Interviewer: The target is the ribonuclease P protein component from Candidatus Woesebacteria: MLPHRYSLAQEREFARVKKEGKTLQSESFGASFIYEGENIPSRFGFIVSNKISKLAVERNRIKRAMKEGVRGMLEKVDFGFLAVFFAKPTATKRTGEEITNEVKEVITKII

The starting binder is a nanobody: EVQLVESGGGLVQAGGSLRLSCVASGIAVEDHRLAWYRQPPGNERDWVATIIREFTAYADSVKGRFTVSRDNAKNTLYLQMNSLEPEDTATYYCWDRNNNIWGQGTLVTVSS

Computed backbone of the complex, before any changes:
Amino acid sequence: MLPHRYSLAQEREFARVKKEGKTLQSESFGASFIYEGENIPSRFGFIVSNKISKLAVERNRIKRAMKEGVRGMLEKVDFGFLAVFFAKPTATKRTGEEITNEVKEVITKII
Amino acid sequence: EVQLVESGGGLVQAGGSLRLSCVASGIAVEDHRLAWYRQPPGNERDWVATIIREFTAYADSVKGRFTVSRDNAKNTLYLQMNSLEPEDTATYYCWDRNNNIWGQGTLVTVSS
Repeated sequence: MLPHRYSLAQEREFARVKKEGKTLQSESFGASFIYEGENIPSRFGFIVSNKISKLAVERNRIKRAMKEGVRGMLEKVDFGFLAVFFAKPTATKRTGEEITNEVKEVITKII
Repeated sequence: EVQLVESGGGLVQAGGSLRLSCVASGIAVEDHRLAWYRQPPGNERDWVATIIREFTAYADSVKGRFTVSRDNAKNTLYLQMNSLEPEDTATYYCWDRNNNIWGQGTLVTVSS
């Protein structure tokens, strides 16, 4: 589970990252990244809107899979990044493992 | 064996410019998270600038004056320092975060 200290909490930070970040696309999600420098801890946000699925259990499955991908890469991205992952409708057609691996692949591209 | 060797330091007047180089061996600079740090006399080592893939970031004290870049063909990281001030006086180090390897440093002295 991704520790809470790595979470984006404030709506203005989500908006800033989505507007100003460099965005990479994957099959199951888009991800926007800002790099702030070596002196700050990274923080990550995950958005799975109701338009992706009306079922809370399905939205939570997708969100947990994305969080697990970040957790598995934390040694490499624990400092300097603000990032927001936003799910696509296609995420409902992917397994948790597939989504998790997509997150790891996207992170590999930016580091 | 990974090695980083800084050069280009020296004495310069306030308002002047210098370009520092960090030549790497044992890594490809385009594949690593590389940073410049500086250690003013009698002080801690402070972060200056980082380049990672297509991202760059700078400490507030150097924004607009310093530019980090790399030349992949020469396997070299650069720090272009413009509008130098006496407070920029320090030993400058390059750092490979991936391997936690530091260069030996190059001294920059900015006279008033």

Where do they meet?

Designer: Binder CDR2 covers a patch formed by target strand residues K22, F33, Y35 and F81, together with I110 and I111 at the target's C terminus. Binder framework residue W47 lies against the target's G37–N39 loop, while binder R33 and R97 pair with nearby acidic side chains. Numbering is sequential, without an antibody scheme. Every effect reflects a model's rating of a predicted interface, so structures and outcomes are computed, not measured.

Interviewer: The starting design is our reference. What does R97→K do?

Designer: In CDR3, R97 forms salt bridges with target E38 and D78. Predicted affinity is essentially unchanged, and the reference stays. Lysine keeps only the E38 bridge, which suggests that one is enough in this setting.

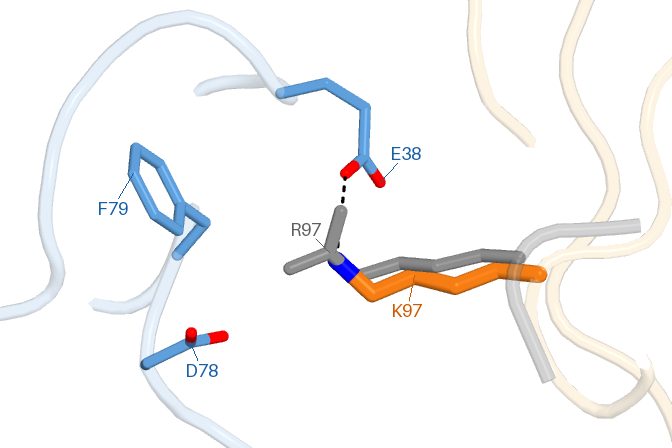
R97→K is shown near target E38, D78 and F79, with the old side chain gray, the new one orange and target residues blue. In every panel, a dashed line is a polar contact in that particular model; the text counts only contacts that most of the models share.

Interviewer: And E54→M, in CDR2?

Designer: E54 rests against target K22 and pairs with its charge. The edit is predicted to improve binding, and this candidate becomes the reference. Methionine touches target K22, L24 and I110, while its backbone hydrogen-bonds to K22 and the I110 backbone. Nonpolar contact and backbone pairing apparently outweigh the lost salt bridge.

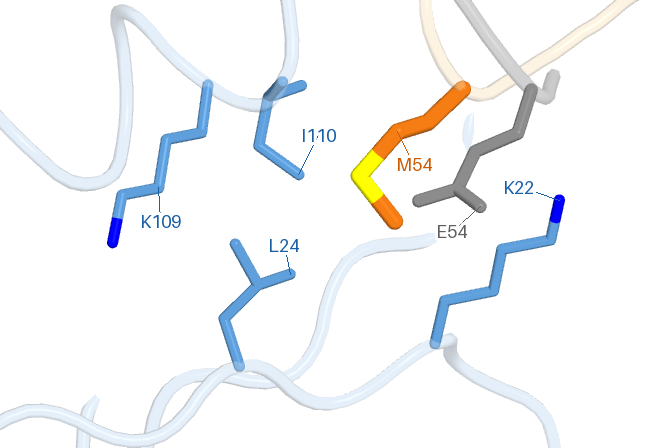
E54→M is shown beside target K22, L24 and I110.

Interviewer: What about R33→K, M54→Y and R97→Y together?

Designer: R33, in CDR1, bridges to target E38 and bonds to the K76 and F79 backbones. M54 has the contacts just described, and R97 meets target E38, D78 and F79. Predicted affinity falls. K33 retains only the bridge, Y54 touches only target K22, and Y97 just grazes target E75. Any of these losses could contribute.

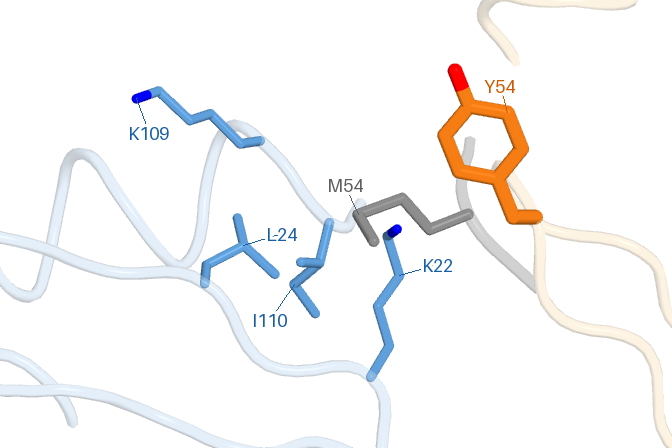
M54→Y appears with target K22, L24 and I110.

Interviewer: How does F55→Y fare?

Designer: F55 sits in CDR2, amid target K22, F33, I34, Y35, F81 and I110. Adding the hydroxyl is predicted to destabilize the complex. Tyrosine gains a hydrogen bond to the target F33 backbone but loses I34 and F81, so the bond probably fails to repay the disturbed packing.

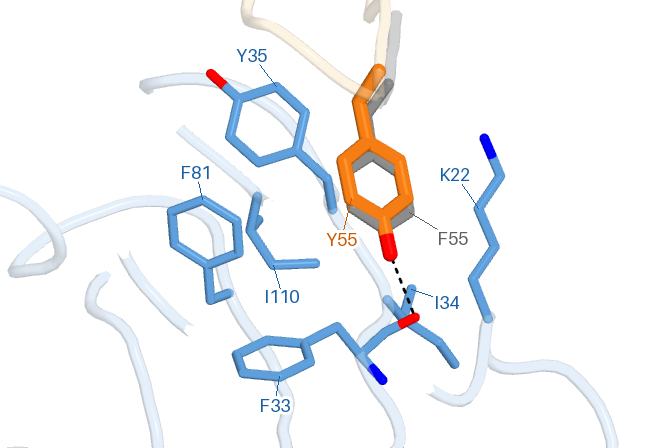
F55→Y is drawn among target F33, I34, Y35 and F81.

Interviewer: Suppose the edits are R33→Y, R53→V and A57→L.

Designer: R33 holds target E38 and nearby backbone. In CDR2, R53 bonds to the target I111 backbone, and A57 lies against target Y35 and E36. Predicted affinity falls sharply. The model cannot place this candidate reliably, so contacts cannot explain the result.

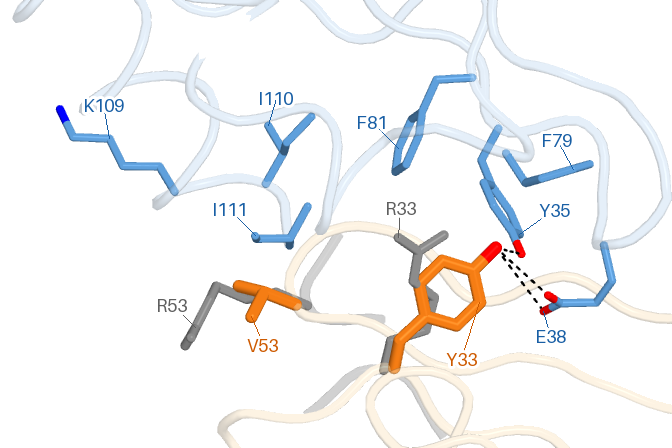
R33→Y and R53→V appear with target E38, F79 and I111.

Interviewer: What happens with R53→K, M54→E and R97→K?

Designer: R53 bonds to target I111, M54 spans target K22, L24 and I110, and R97 pairs with target E38 and D78. The combination is predicted to impair binding. K53 keeps its backbone bond and K97 keeps the E38 bridge, while E54 regains the K22 bridge but gives up L24 and I110. Losing methionine is a plausible cause, given the earlier single edit there.

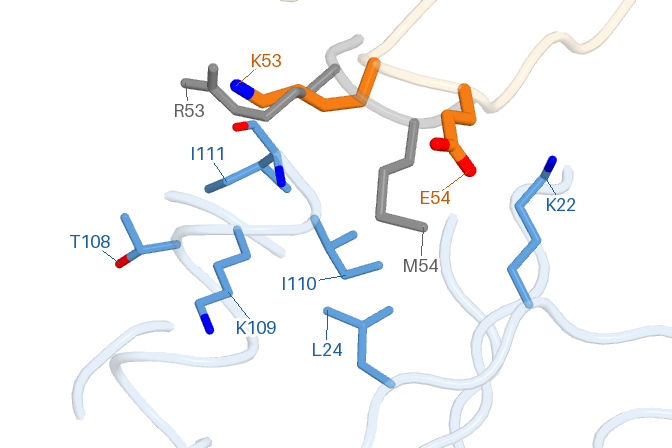
M54→E and R53→K are shown with target K22, L24, I110 and I111.

Interviewer: And R33→S with R53→K and R97→K?

Designer: R33 and R97 share target E38, and R53 reaches the target I111 backbone. Predicted affinity rises, making this the reference, with M54 retained. S33 only brushes target I111. K53 bonds to the target T108 backbone and leans on I111, while K97 bridges target E38 and D78 and touches K76. Binder I52 gains contact with target I111, and binder W95 with target E38. Perhaps the small serine makes room around the acidic pair, but no edit can be credited separately.

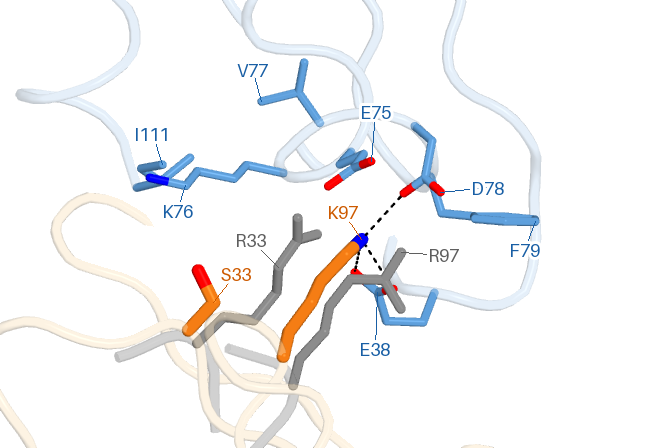
R97→K and R33→S are drawn with target E38, K76, D78 and I111.

Interviewer: How about K53→R, M54→E and F55→L?

Designer: These CDR2 neighbors cover the target from T108 and I111 across to K22, L24 and F33–Y35. The candidate is predicted to destabilize the complex greatly. R53 bonds to the target K109 and I111 backbones, but E54 meets only target K22, and L55 loses target K22, F33 and I34 while gaining F81. Thinner coverage of the strands may be responsible.

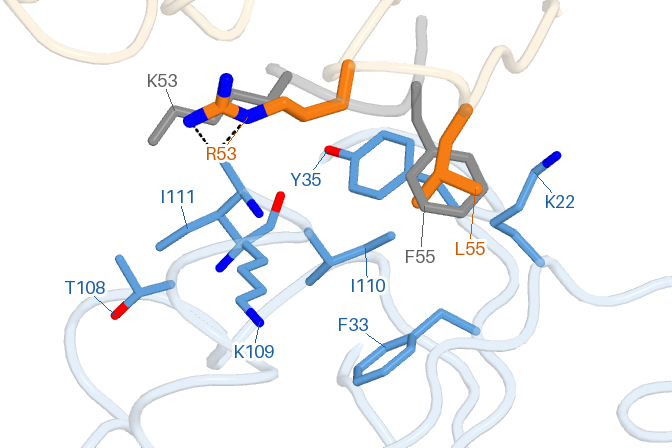
F55→L and K53→R appear beside target F33, Y35, T108 and I111.

Interviewer: What does K97→H do?

Designer: K97 pairs with both target E38 and D78. Predicted affinity falls steeply. Histidine manages only a hydrogen bond to D78. Being shorter and mostly uncharged, it probably cannot serve both carboxylates.

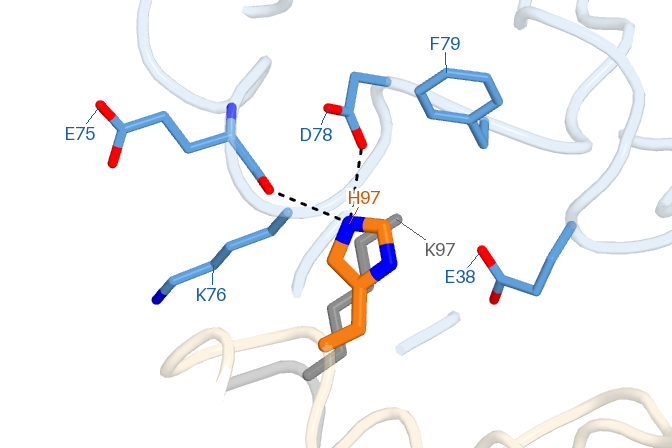
K97→H is shown with target E38, K76 and D78.

Interviewer: And I52→F?

Designer: I52, in CDR2, nestles among target Y35, F81 and I111. Phenylalanine is predicted to impair binding severely. No dependable arrangement emerges, so it is only a guess that the rigid ring is too bulky for that space.

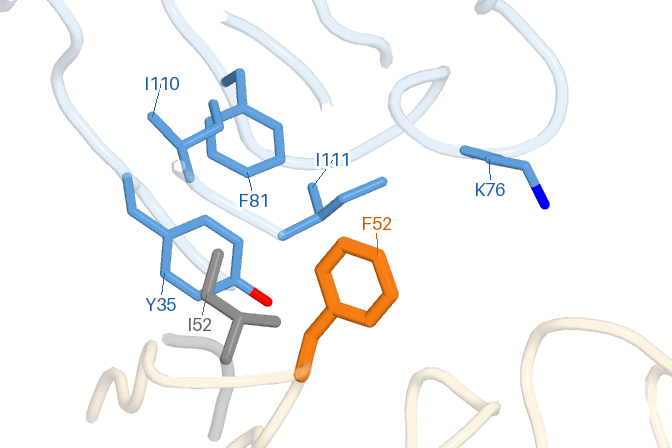
I52→F is drawn near target Y35, F81 and I111.

Interviewer: What comes of A57→I?

Designer: The alanine's methyl group rests on target Y35 and E36. There is a large fall in predicted affinity. Isoleucine touches the same two residues, so the contacts offer no explanation, though crowding by a branched side chain is possible.

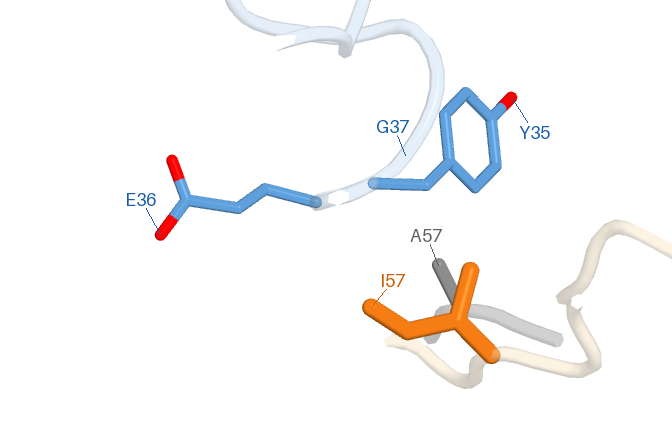
A57→I appears with target Y35, E36 and G37.

Interviewer: How does K53→A compare?

Designer: K53 bonds to the backbone of target helix residue T108 and touches I111. Shortening it is predicted to destabilize the complex markedly. Alanine still meets I111, but the T108 bond disappears, as does binder M54's backbone bond to target I110. A long hydrogen-bond donor may help seat this whole stretch of CDR2.

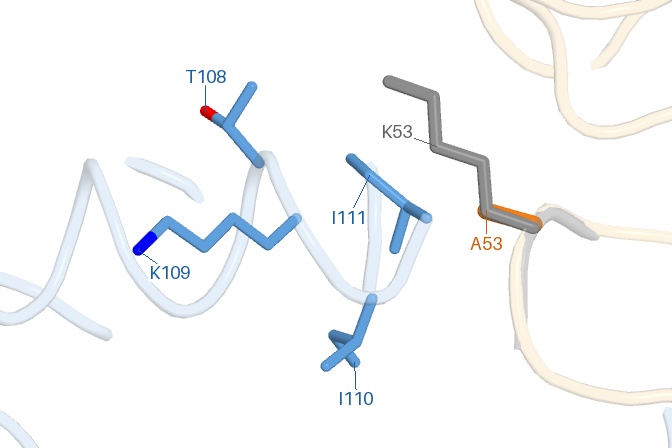
K53→A is shown beside target T108, I110 and I111.

Interviewer: Take K53→F, W95→Y and K97→V together.

Designer: K53 holds the target's C-terminal end, while W95 and K97 in CDR3 both meet target E38, with K97 also reaching D78. Predicted affinity falls far below the reference. The binder's placement is uncertain. Removing both positive charges could matter, but their effects cannot be separated from that of the tryptophan edit.

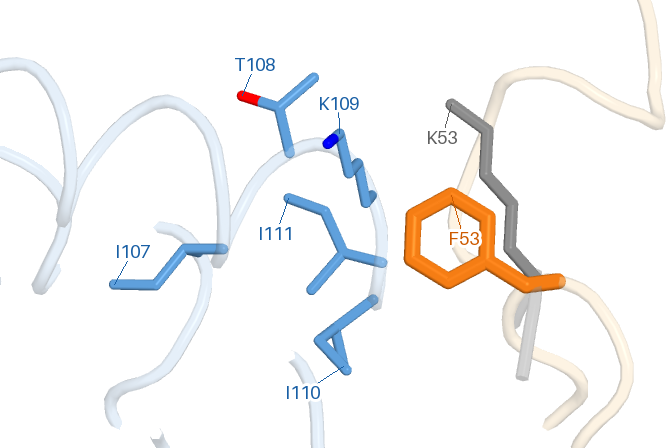
K53→F, laid onto the reference's pose, is shown near target T108, I110 and I111.

Interviewer: What about K97→R?

Designer: K97 lies along target E38 and K76 and bridges to E38 and D78. Arginine is predicted to impair binding. It keeps the E38 bridge and touches target F79, but misses D78, and binder W95 loses target E38. The two residues are about equivalent in the starting design, so the preference for lysine seems to depend on the surrounding edits.

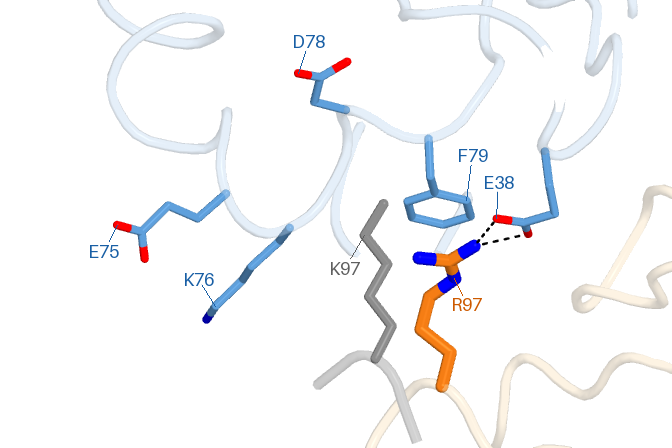
K97→R appears with target E38, D78 and F79.

Interviewer: And T50→Y?

Designer: T50, in CDR2, both touches and hydrogen-bonds to target Y35. With tyrosine, predicted affinity falls heavily. The new ring still meets Y35, but the hydrogen bond goes, along with binder W95's contact with target E38. A compact polar side chain probably fits this spot better.

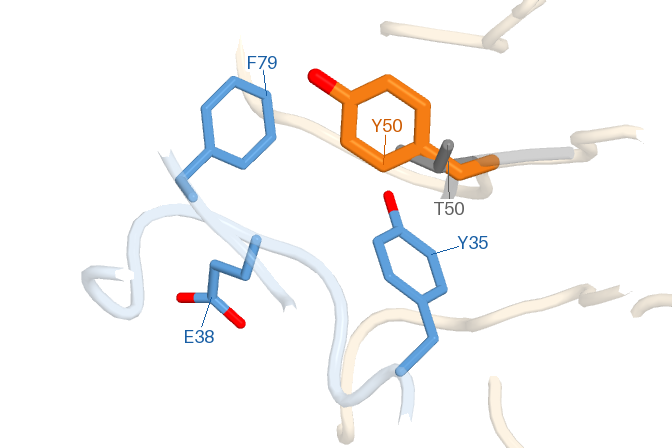
T50→Y is drawn with target Y35, E38 and F79.

Interviewer: What follows from K53→H, F55→Q and K97→R?

Designer: K53 bonds to target T108, F55 covers the strand patch, and K97 holds the acidic pair. This candidate is predicted to destabilize the complex substantially. All three new side chains bond to target backbone: H53 at K109–I111, Q55 at Y35, and R97 at K76 and F79. Yet most of F55's packing vanishes, the bridge to target D78 goes, and binder M54 loses its backbone bonds and target L24. The new hydrogen bonds apparently cannot compensate.

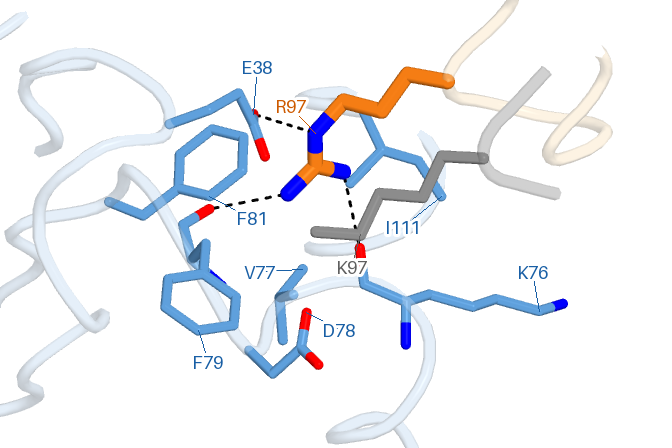
K97→R is shown among target E38, K76, D78 and F79.

Interviewer: How do T50→L, M54→T and F55→Y fare?

Designer: T50 bonds to target Y35, while M54 and F55 share target K22 and I110. Together the edits are predicted to impair binding greatly, and the model settles on no trustworthy placement. F55→Y is unfavorable alone in an earlier reference, but each edit's share here is unknown.

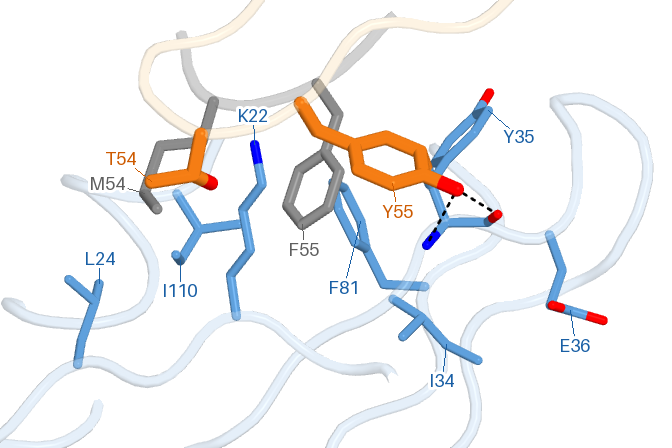
F55→Y and M54→T appear with target K22, L24, Y35 and I110.

Interviewer: And I52→V, M54→E and A57→N?

Designer: I52 and A57 both touch target Y35, and M54 reaches target K22, L24 and I110. Predicted affinity falls a long way. With the pose in doubt, there are no new contacts to interpret, although a less hydrophobic CDR2 plausibly suits this patch poorly.

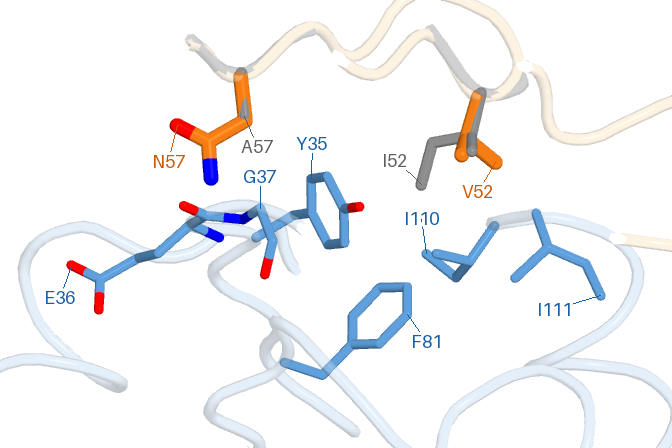
A57→N and I52→V, laid onto the reference's pose, are shown near target Y35, E36, F81 and I111.

Interviewer: Which candidate is best overall?

Designer: The one carrying R33→S, R53→K, E54→M and R97→K. Its predicted affinity is far above that of the starting design, and its interface is modelled with confidence.

Its sequence is: EVQLVESGGGLVQAGGSLRLSCVASGIAVEDHSLAWYRQPPGNERDWVATIIKMFTAYADSVKGRFTVSRDNAKNTLYLQMNSLEPEDTATYYCWDKNNNIWGQGTLVTVSS

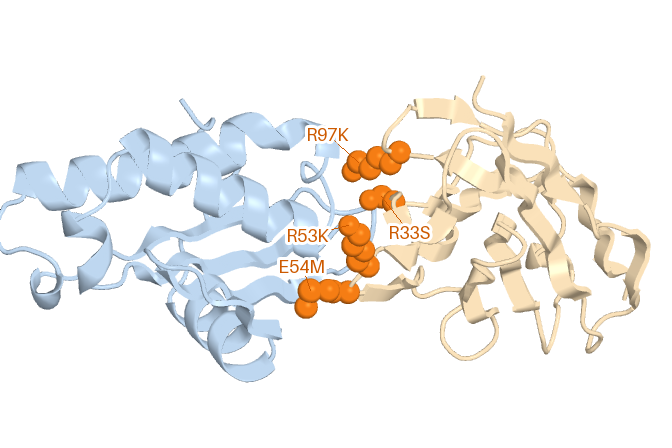
The whole final complex is shown with the target pale blue, the binder pale orange and side chains that differ from the start as orange spheres.

Interviewer: So what does this target want from a binder?

Designer: The predictions favor a closely fitted hydrophobic CDR2. That means isoleucine at 52 against target Y35, F81 and I111, methionine at 54 across target K22, L24 and I110, and phenylalanine at 55 over target F33–Y35. Beside target Y35 they favor small residues, a hydrogen-bonding threonine at 50 and alanine at 57.

Around that center they favor two lysines, K53 reaching the backbone at the end of the target's last helix and K97 bridging target E38 and D78. These come with a small serine at binder position 33, whose own contribution is unresolved. Binder W47 and W95 cover the loop around target E38, though neither is edited alone.

The predictions disfavor extra bulk at binder positions 50, 52 and 57, a negative charge at 54, a hydroxyl on the ring at 55, shortening 53 to alanine and giving up the positive charge at 97. They also argue against trading the central nonpolar packing for additional hydrogen bonds.